Client: How does a nanobody grip a site that mixes exposed charges with greasy methionines and aromatic rings? My target is a bacterial DUF4031 domain-containing protein.

Target sequence: MAVYVDRARHPFRGMMMCHMLADSLDELHAMALAIGMKREWFQPISTPHYDLDVELRAMAVERGAIEIDRKRTVQIIREWRKMKLRSADIPVRMI

Starting nanobody: QVQLQESGGGSVQPGGSLTLSCAASGYPLKGFIMGWFRQAPGKENEGVAAISRLGTRITYADSVKGRFTISRDNAKDTVYLRMNSLKPEDTAIYYCASYRFSISLGEEPDYWGQGTQVTVSS

Consultant: It has to cover the greasy parts while giving the polar groups partners to replace water. Structures and shifts in binding here are all computed, with no measurement to confirm them. Numbering runs sequentially along each chain, without an antibody scheme. Each candidate is compared with the reference, the best design so far.

Client: What about phenylalanine 101 to leucine, in the binder's CDR3?

Consultant: Phe101 rests against the target's Phe12, Met17 and Asp53. The mutation is predicted to impair binding. No reliable pose emerges, but leucine plausibly covers this patch less well than a flat ring.

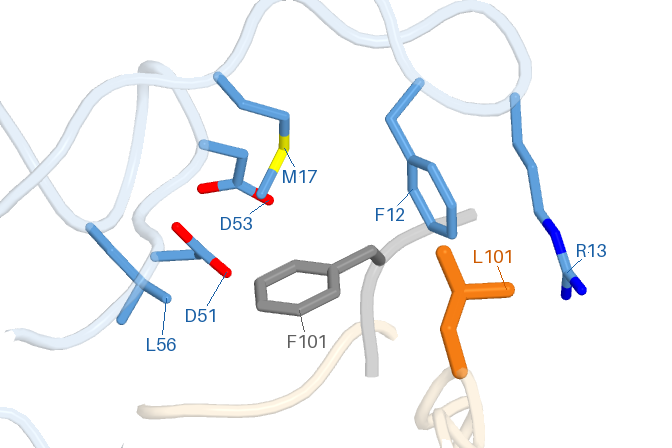
Phenylalanine 101 to leucine, overlaid on the reference pose near target Phe12 and Met17, with the old side chain gray, the new one orange and target residues blue. Only one of the repeated predictions is pictured each time, with dashes for its possible hydrogen bonds; the text counts only contacts that most of the models share.

Client: And arginine 53 to threonine, in CDR2?

Consultant: The binder's Arg53 forms salt bridges with target Asp53 and Glu55 and leans on Leu56. This candidate ranks lower. Its placement is uncertain, though a short, neutral threonine cannot supply those charge pairs.

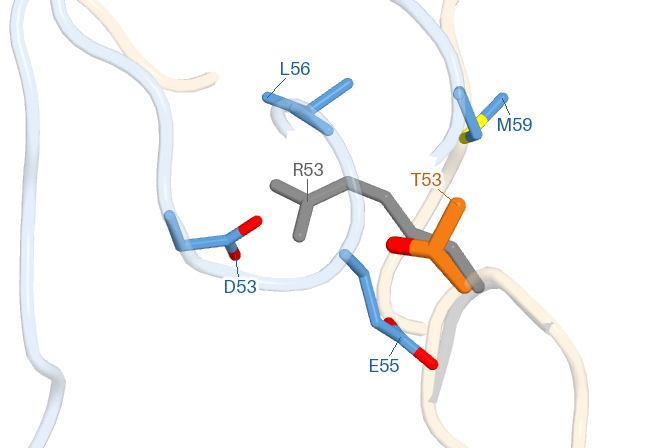
Arginine 53 to threonine, overlaid on the reference pose beside target Asp53 and Glu55.

Client: Suppose arginine 57 to valine comes with phenylalanine 101 to tyrosine?

Consultant: Arg57 has no lasting target contact, while Phe101 lies on the Phe12 and Met17 patch. The pair is a predicted loss. With no dependable pose and both mutations made together, I cannot assign the cause.

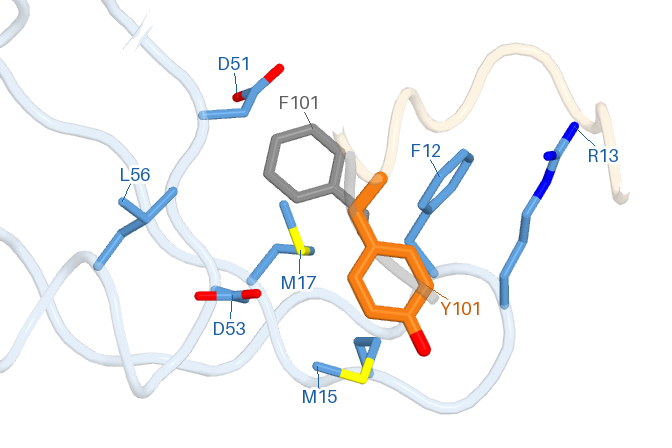
Phenylalanine 101 to tyrosine, overlaid on the reference pose near target Phe12, Met17 and Asp51.

Client: What happens with threonine 56 to tryptophan?

Consultant: Thr56, in CDR2, hydrogen-bonds to target Glu55. The mutation is predicted to stabilize the complex greatly, and this candidate becomes the reference. Trp56 spreads over target Val54, Glu55 and Ala58, and its backbone bonds to Glu55, as does that of binder Gly55. Arg53 gives up its salt bridge to Glu55 but settles against Asp53, which Phe101 leaves. The broad ring probably helps by burying helix surface that threonine could not reach.

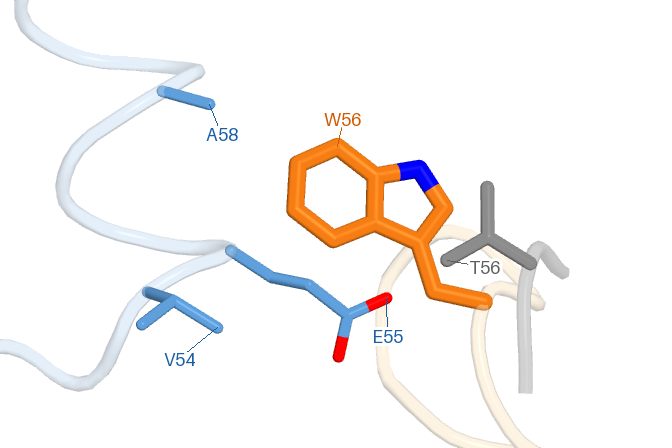
Threonine 56 to tryptophan, with target Val54, Glu55 and Ala58.

Client: On that background, how about phenylalanine 101 to tyrosine with serine 102 to glycine?

Consultant: Phe101 now contacts target Phe12, Met15 and Met17, and Ser102 has no steady partner. The candidate ranks higher, so both mutations join Trp56 in the reference. Tyr101 keeps Phe12 and Met17 and adds a hydrogen bond to the target's Asp51 backbone, while Gly102 just grazes Arg13 and Met15. Glycine may let the loop seat the tyrosine, but neither mutation earns the credit alone. Tyrosine also appeared in a lower-ranked pair, so its surroundings may matter.

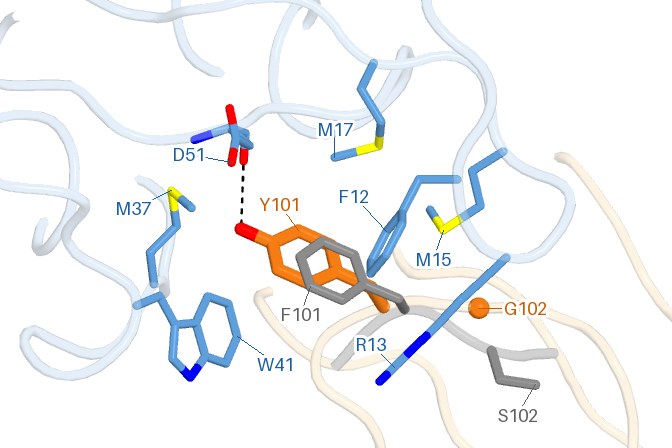
Phenylalanine 101 to tyrosine and serine 102 to glycine, near target Phe12, Arg13, Met17 and Asp51.

Client: What of lysine 30 to isoleucine with tryptophan 56 to arginine?

Consultant: Lys30, in CDR1, bonds to the target's Ala34 backbone and lies along Ile35 and Gly36. Trp56 covers Val54, Glu55 and Ala58. The result is a large predicted loss. Ile30 touches target Met59 instead, Arg56 finds no stable partner, and binder Gly55 and Arg57 lose hydrogen bonds to target Glu55 and Gly14. Removing the tryptophan's packing is a likely contributor, although the lysine's share cannot be separated.

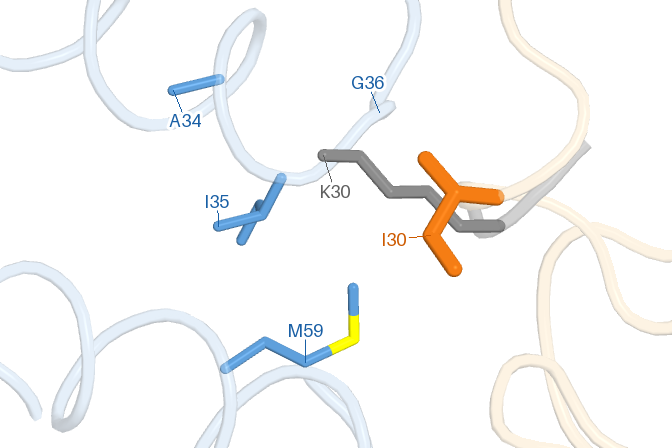
Lysine 30 to isoleucine, with target Ala34, Ile35, Gly36 and Met59.

Client: How does glycine 31 to asparagine fare?

Consultant: Gly31 only brushes target Ile35, Gly36 and Trp41. The candidate ranks far lower. Asn31 presses on Gly36, and the binder's Tyr27 loses its packing on Leu33, Gly36 and Met37, though CDR3 picks up contacts elsewhere. I infer that a side chain here pushes CDR1 out of its close fit.

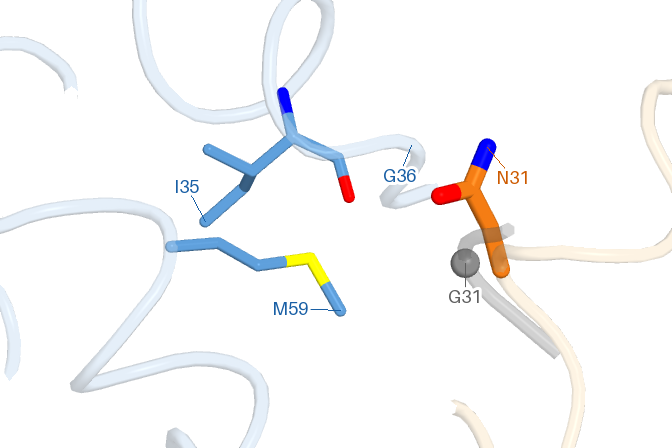
Glycine 31 to asparagine, with target Ile35, Gly36 and Met59.

Client: And glycine 55 to lysine?

Consultant: The binder's Gly55 hydrogen-bonds through its backbone to the target's Glu55. The mutation is predicted to impair binding severely. Lys55 makes only glancing contact with that glutamate, the backbone bond disappears, and Arg53 no longer packs against target Asp53. The turn probably depends on a shape that glycine adopts easily, and an opposite charge does not compensate.

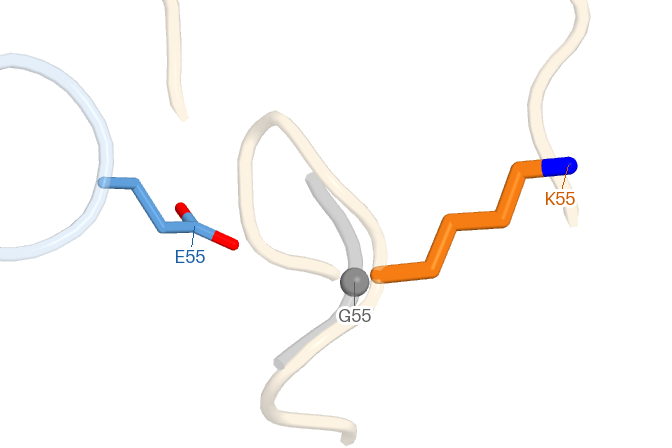
Glycine 55 to lysine, beside target Glu55.

Client: What about phenylalanine 32 to tyrosine with isoleucine 103 to valine?

Consultant: Phe32 sits against target Lys38 and Trp41, and Ile103 skims Arg13 and Gly14. Together the mutations are predicted to destabilize the complex substantially. Tyr32 keeps Trp41 but loses Lys38, which bonds to binder Tyr111 instead. Val103 has no steady contact, and Tyr101 stops packing on target Asp51. These modest shifts do not clearly explain so large an effect.

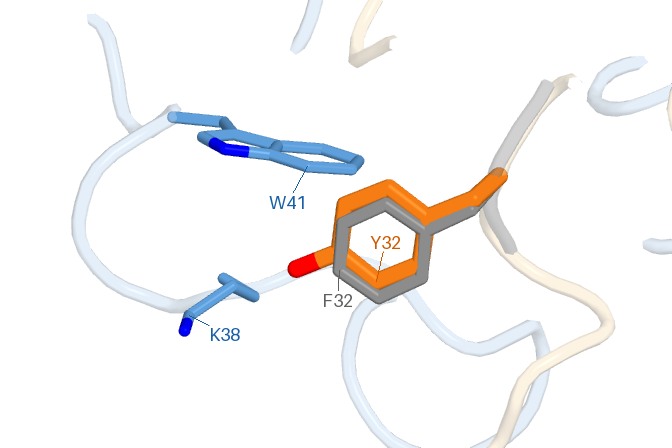
Phenylalanine 32 to tyrosine, with target Lys38 and Trp41.

Client: Where does tyrosine 101 to arginine land?

Consultant: Tyr101 packs against target Phe12, Met17 and Asp51 and bonds to the Asp51 backbone. Arginine ranks much lower. It keeps Phe12 and forms a salt bridge with Asp51, but loses Met17 and the backbone bond. A charge pair seems a poor trade for a ring on this largely nonpolar patch.

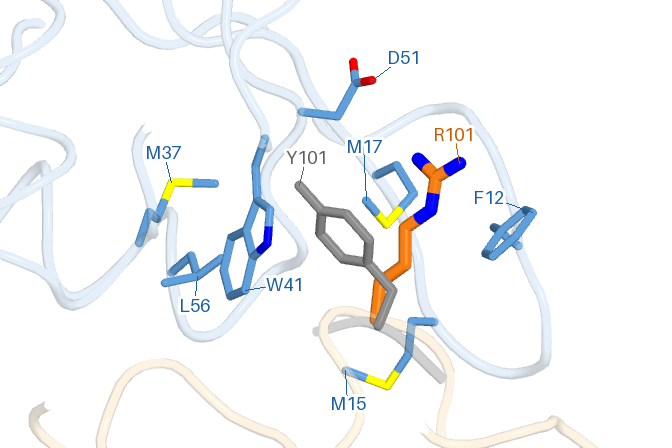
Tyrosine 101 to arginine, near target Phe12, Met17 and Asp51.

Client: And leucine 54 to histidine?

Consultant: Leu54 lies against target Glu55 and Met59, with its backbone bonded to Glu55. The mutation brings a large predicted loss. The complex cannot be modelled with confidence, so I can only suggest that a polar ring suits the methionine less than leucine does.

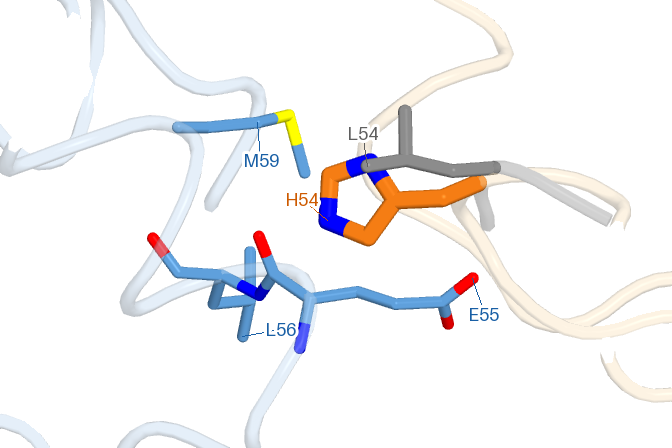
Leucine 54 to histidine, overlaid on the reference pose near target Glu55 and Met59.

Client: How about glycine 102 to asparagine?

Consultant: Gly102 is in faint contact with target Arg13 and Met15. This candidate ranks lower. Asn102 gains a hydrogen bond to the Arg13 backbone, while binder Arg57 loses its bond to neighbouring Gly14. One bond replaces another, and the loop may also miss glycine's flexibility.

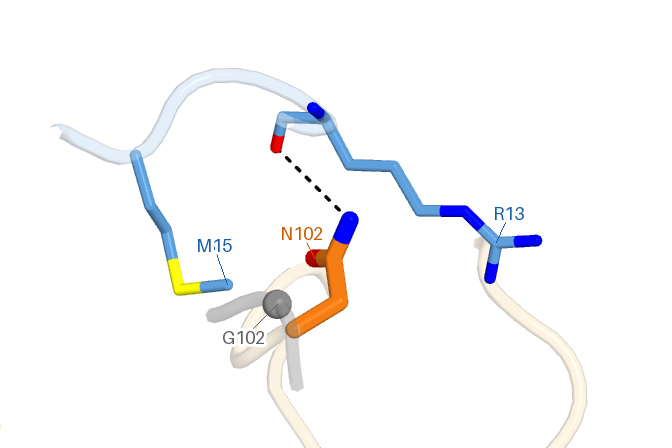
Glycine 102 to asparagine, with target Arg13 and Met15.

Client: Suppose arginine 53 to tyrosine accompanies arginine 100 to leucine?

Consultant: Arg53 pairs with target Asp53 and lies along Glu55, Leu56 and Met59. Arg100 pairs with Glu40 and rests on Trp41. The combination is predicted to impair binding sharply. There is no trustworthy pose, but neither replacement can form a salt bridge, and either could be responsible.

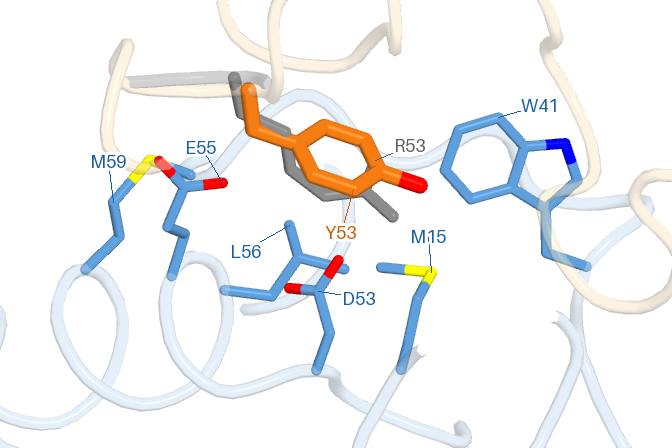
Arginine 53 to tyrosine, overlaid on the reference pose near target Asp53, Glu55, Leu56 and Met59.

Client: What about glycine 31 to glutamine with tyrosine 101 to glutamate?

Consultant: Gly31 lies lightly against target Ile35, Gly36 and Trp41, while Tyr101 covers Phe12, Met17 and Asp51. The candidate ranks far lower and has no reliable pose. Glutamine may crowd CDR1, as asparagine seems to, and glutamate would put negative charge beside Asp51 while removing the ring.

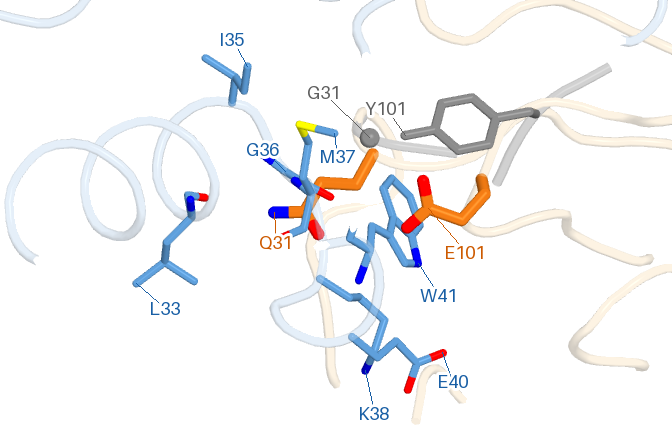
Glycine 31 to glutamine and tyrosine 101 to glutamate, overlaid on the reference pose, with target Ile35, Gly36 and Trp41.

Client: And arginine 53 to glutamate?

Consultant: Arg53 holds the salt bridge to target Asp53 and runs alongside Glu55. Reversing its charge is predicted to destabilize the complex greatly. The pose is unresolved, but repulsion from both acids is a reasonable inference. The threonine result also fits a need for a long, positive side chain.

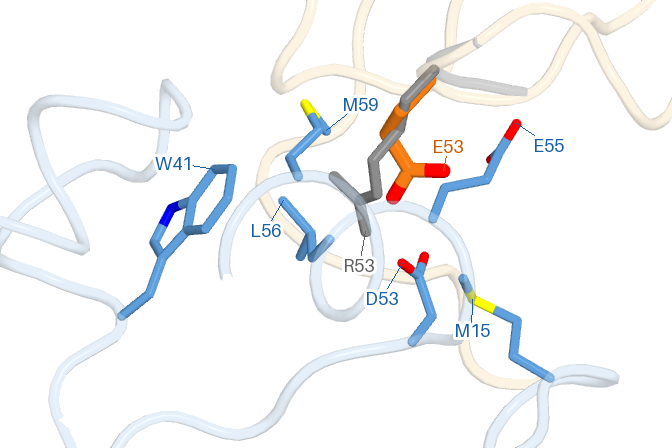
Arginine 53 to glutamate, overlaid on the reference pose beside target Asp53 and Glu55.

Client: How does leucine 54 to alanine do with tyrosine 111 to lysine?

Consultant: Leu54 packs against target Glu55 and Met59, and Tyr111 is at the fringe of Lys38 and Glu40. This is a large predicted loss. Ala54 retains the backbone bond to Glu55 but loses the packing, Lys111 has no lasting contact, and CDR1 loses some contact with target Ile35 and Gly36. Together with the histidine result, this suggests position 54 needs nonpolar bulk, though Lys111 may contribute.

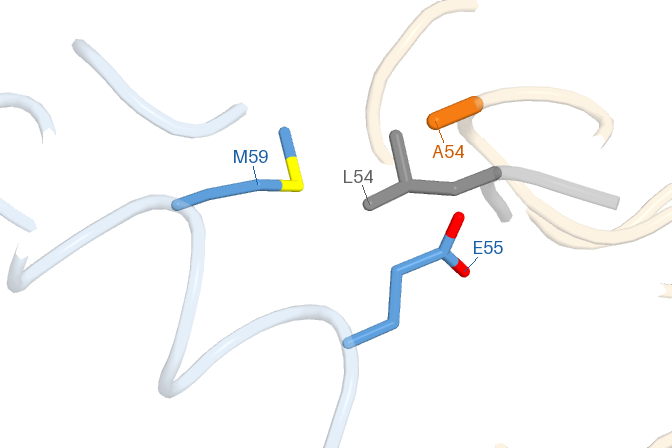
Leucine 54 to alanine, with target Glu55 and Met59.

Client: Which design comes out best overall?

Consultant: The one carrying threonine 56 to tryptophan, phenylalanine 101 to tyrosine and serine 102 to glycine. It ranks far higher than the start, and its interface is predicted with confidence.

Final nanobody: QVQLQESGGGSVQPGGSLTLSCAASGYPLKGFIMGWFRQAPGKENEGVAAISRLGWRITYADSVKGRFTISRDNAKDTVYLRMNSLKPEDTAIYYCASYRYGISLGEEPDYWGQGTQVTVSS

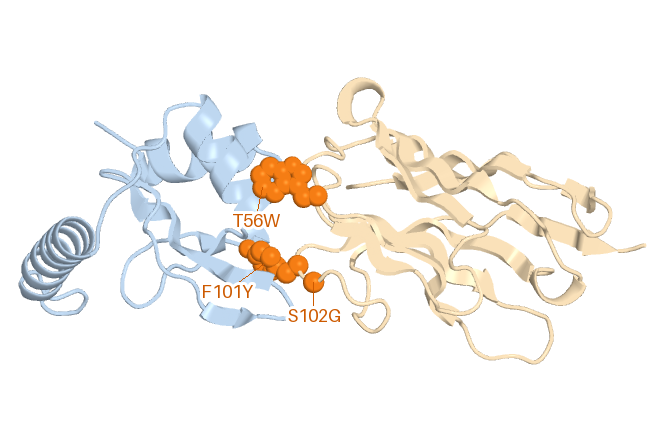
The whole final complex, with the target pale blue, the binder pale orange and side chains that differ from the start as orange spheres.

Client: So what does this target want from a binder?

Consultant: The predictions favor a CDR2 wrapped around the target's Glu55 helix. That means a long, positive Arg53 for target Asp53, a nonpolar Leu54 on Met59, a glycine at 55, and a broad Trp56 over Val54 and Ala58. Ser52 and the loop's backbone supply hydrogen bonds to Glu55.

In CDR3 they favor an aromatic ring at 101 on target Phe12 and Met17, best as tyrosine followed by glycine. Binder Arg100 and Glu107 pair with target Glu40 and Arg13, though neither is tested alone. In CDR1, Tyr27, Lys30 and Phe32 cover the target's Leu33 to Trp41 stretch, with Gly31 apparently leaving them room.

They argue against adding side chains at binder positions 31, 55 and 102, removing or reversing the charge at 53, making 54 polar, or putting charge at 101. A new salt bridge or hydrogen bond is no assurance of a predicted gain when it displaces existing packing or backbone bonds.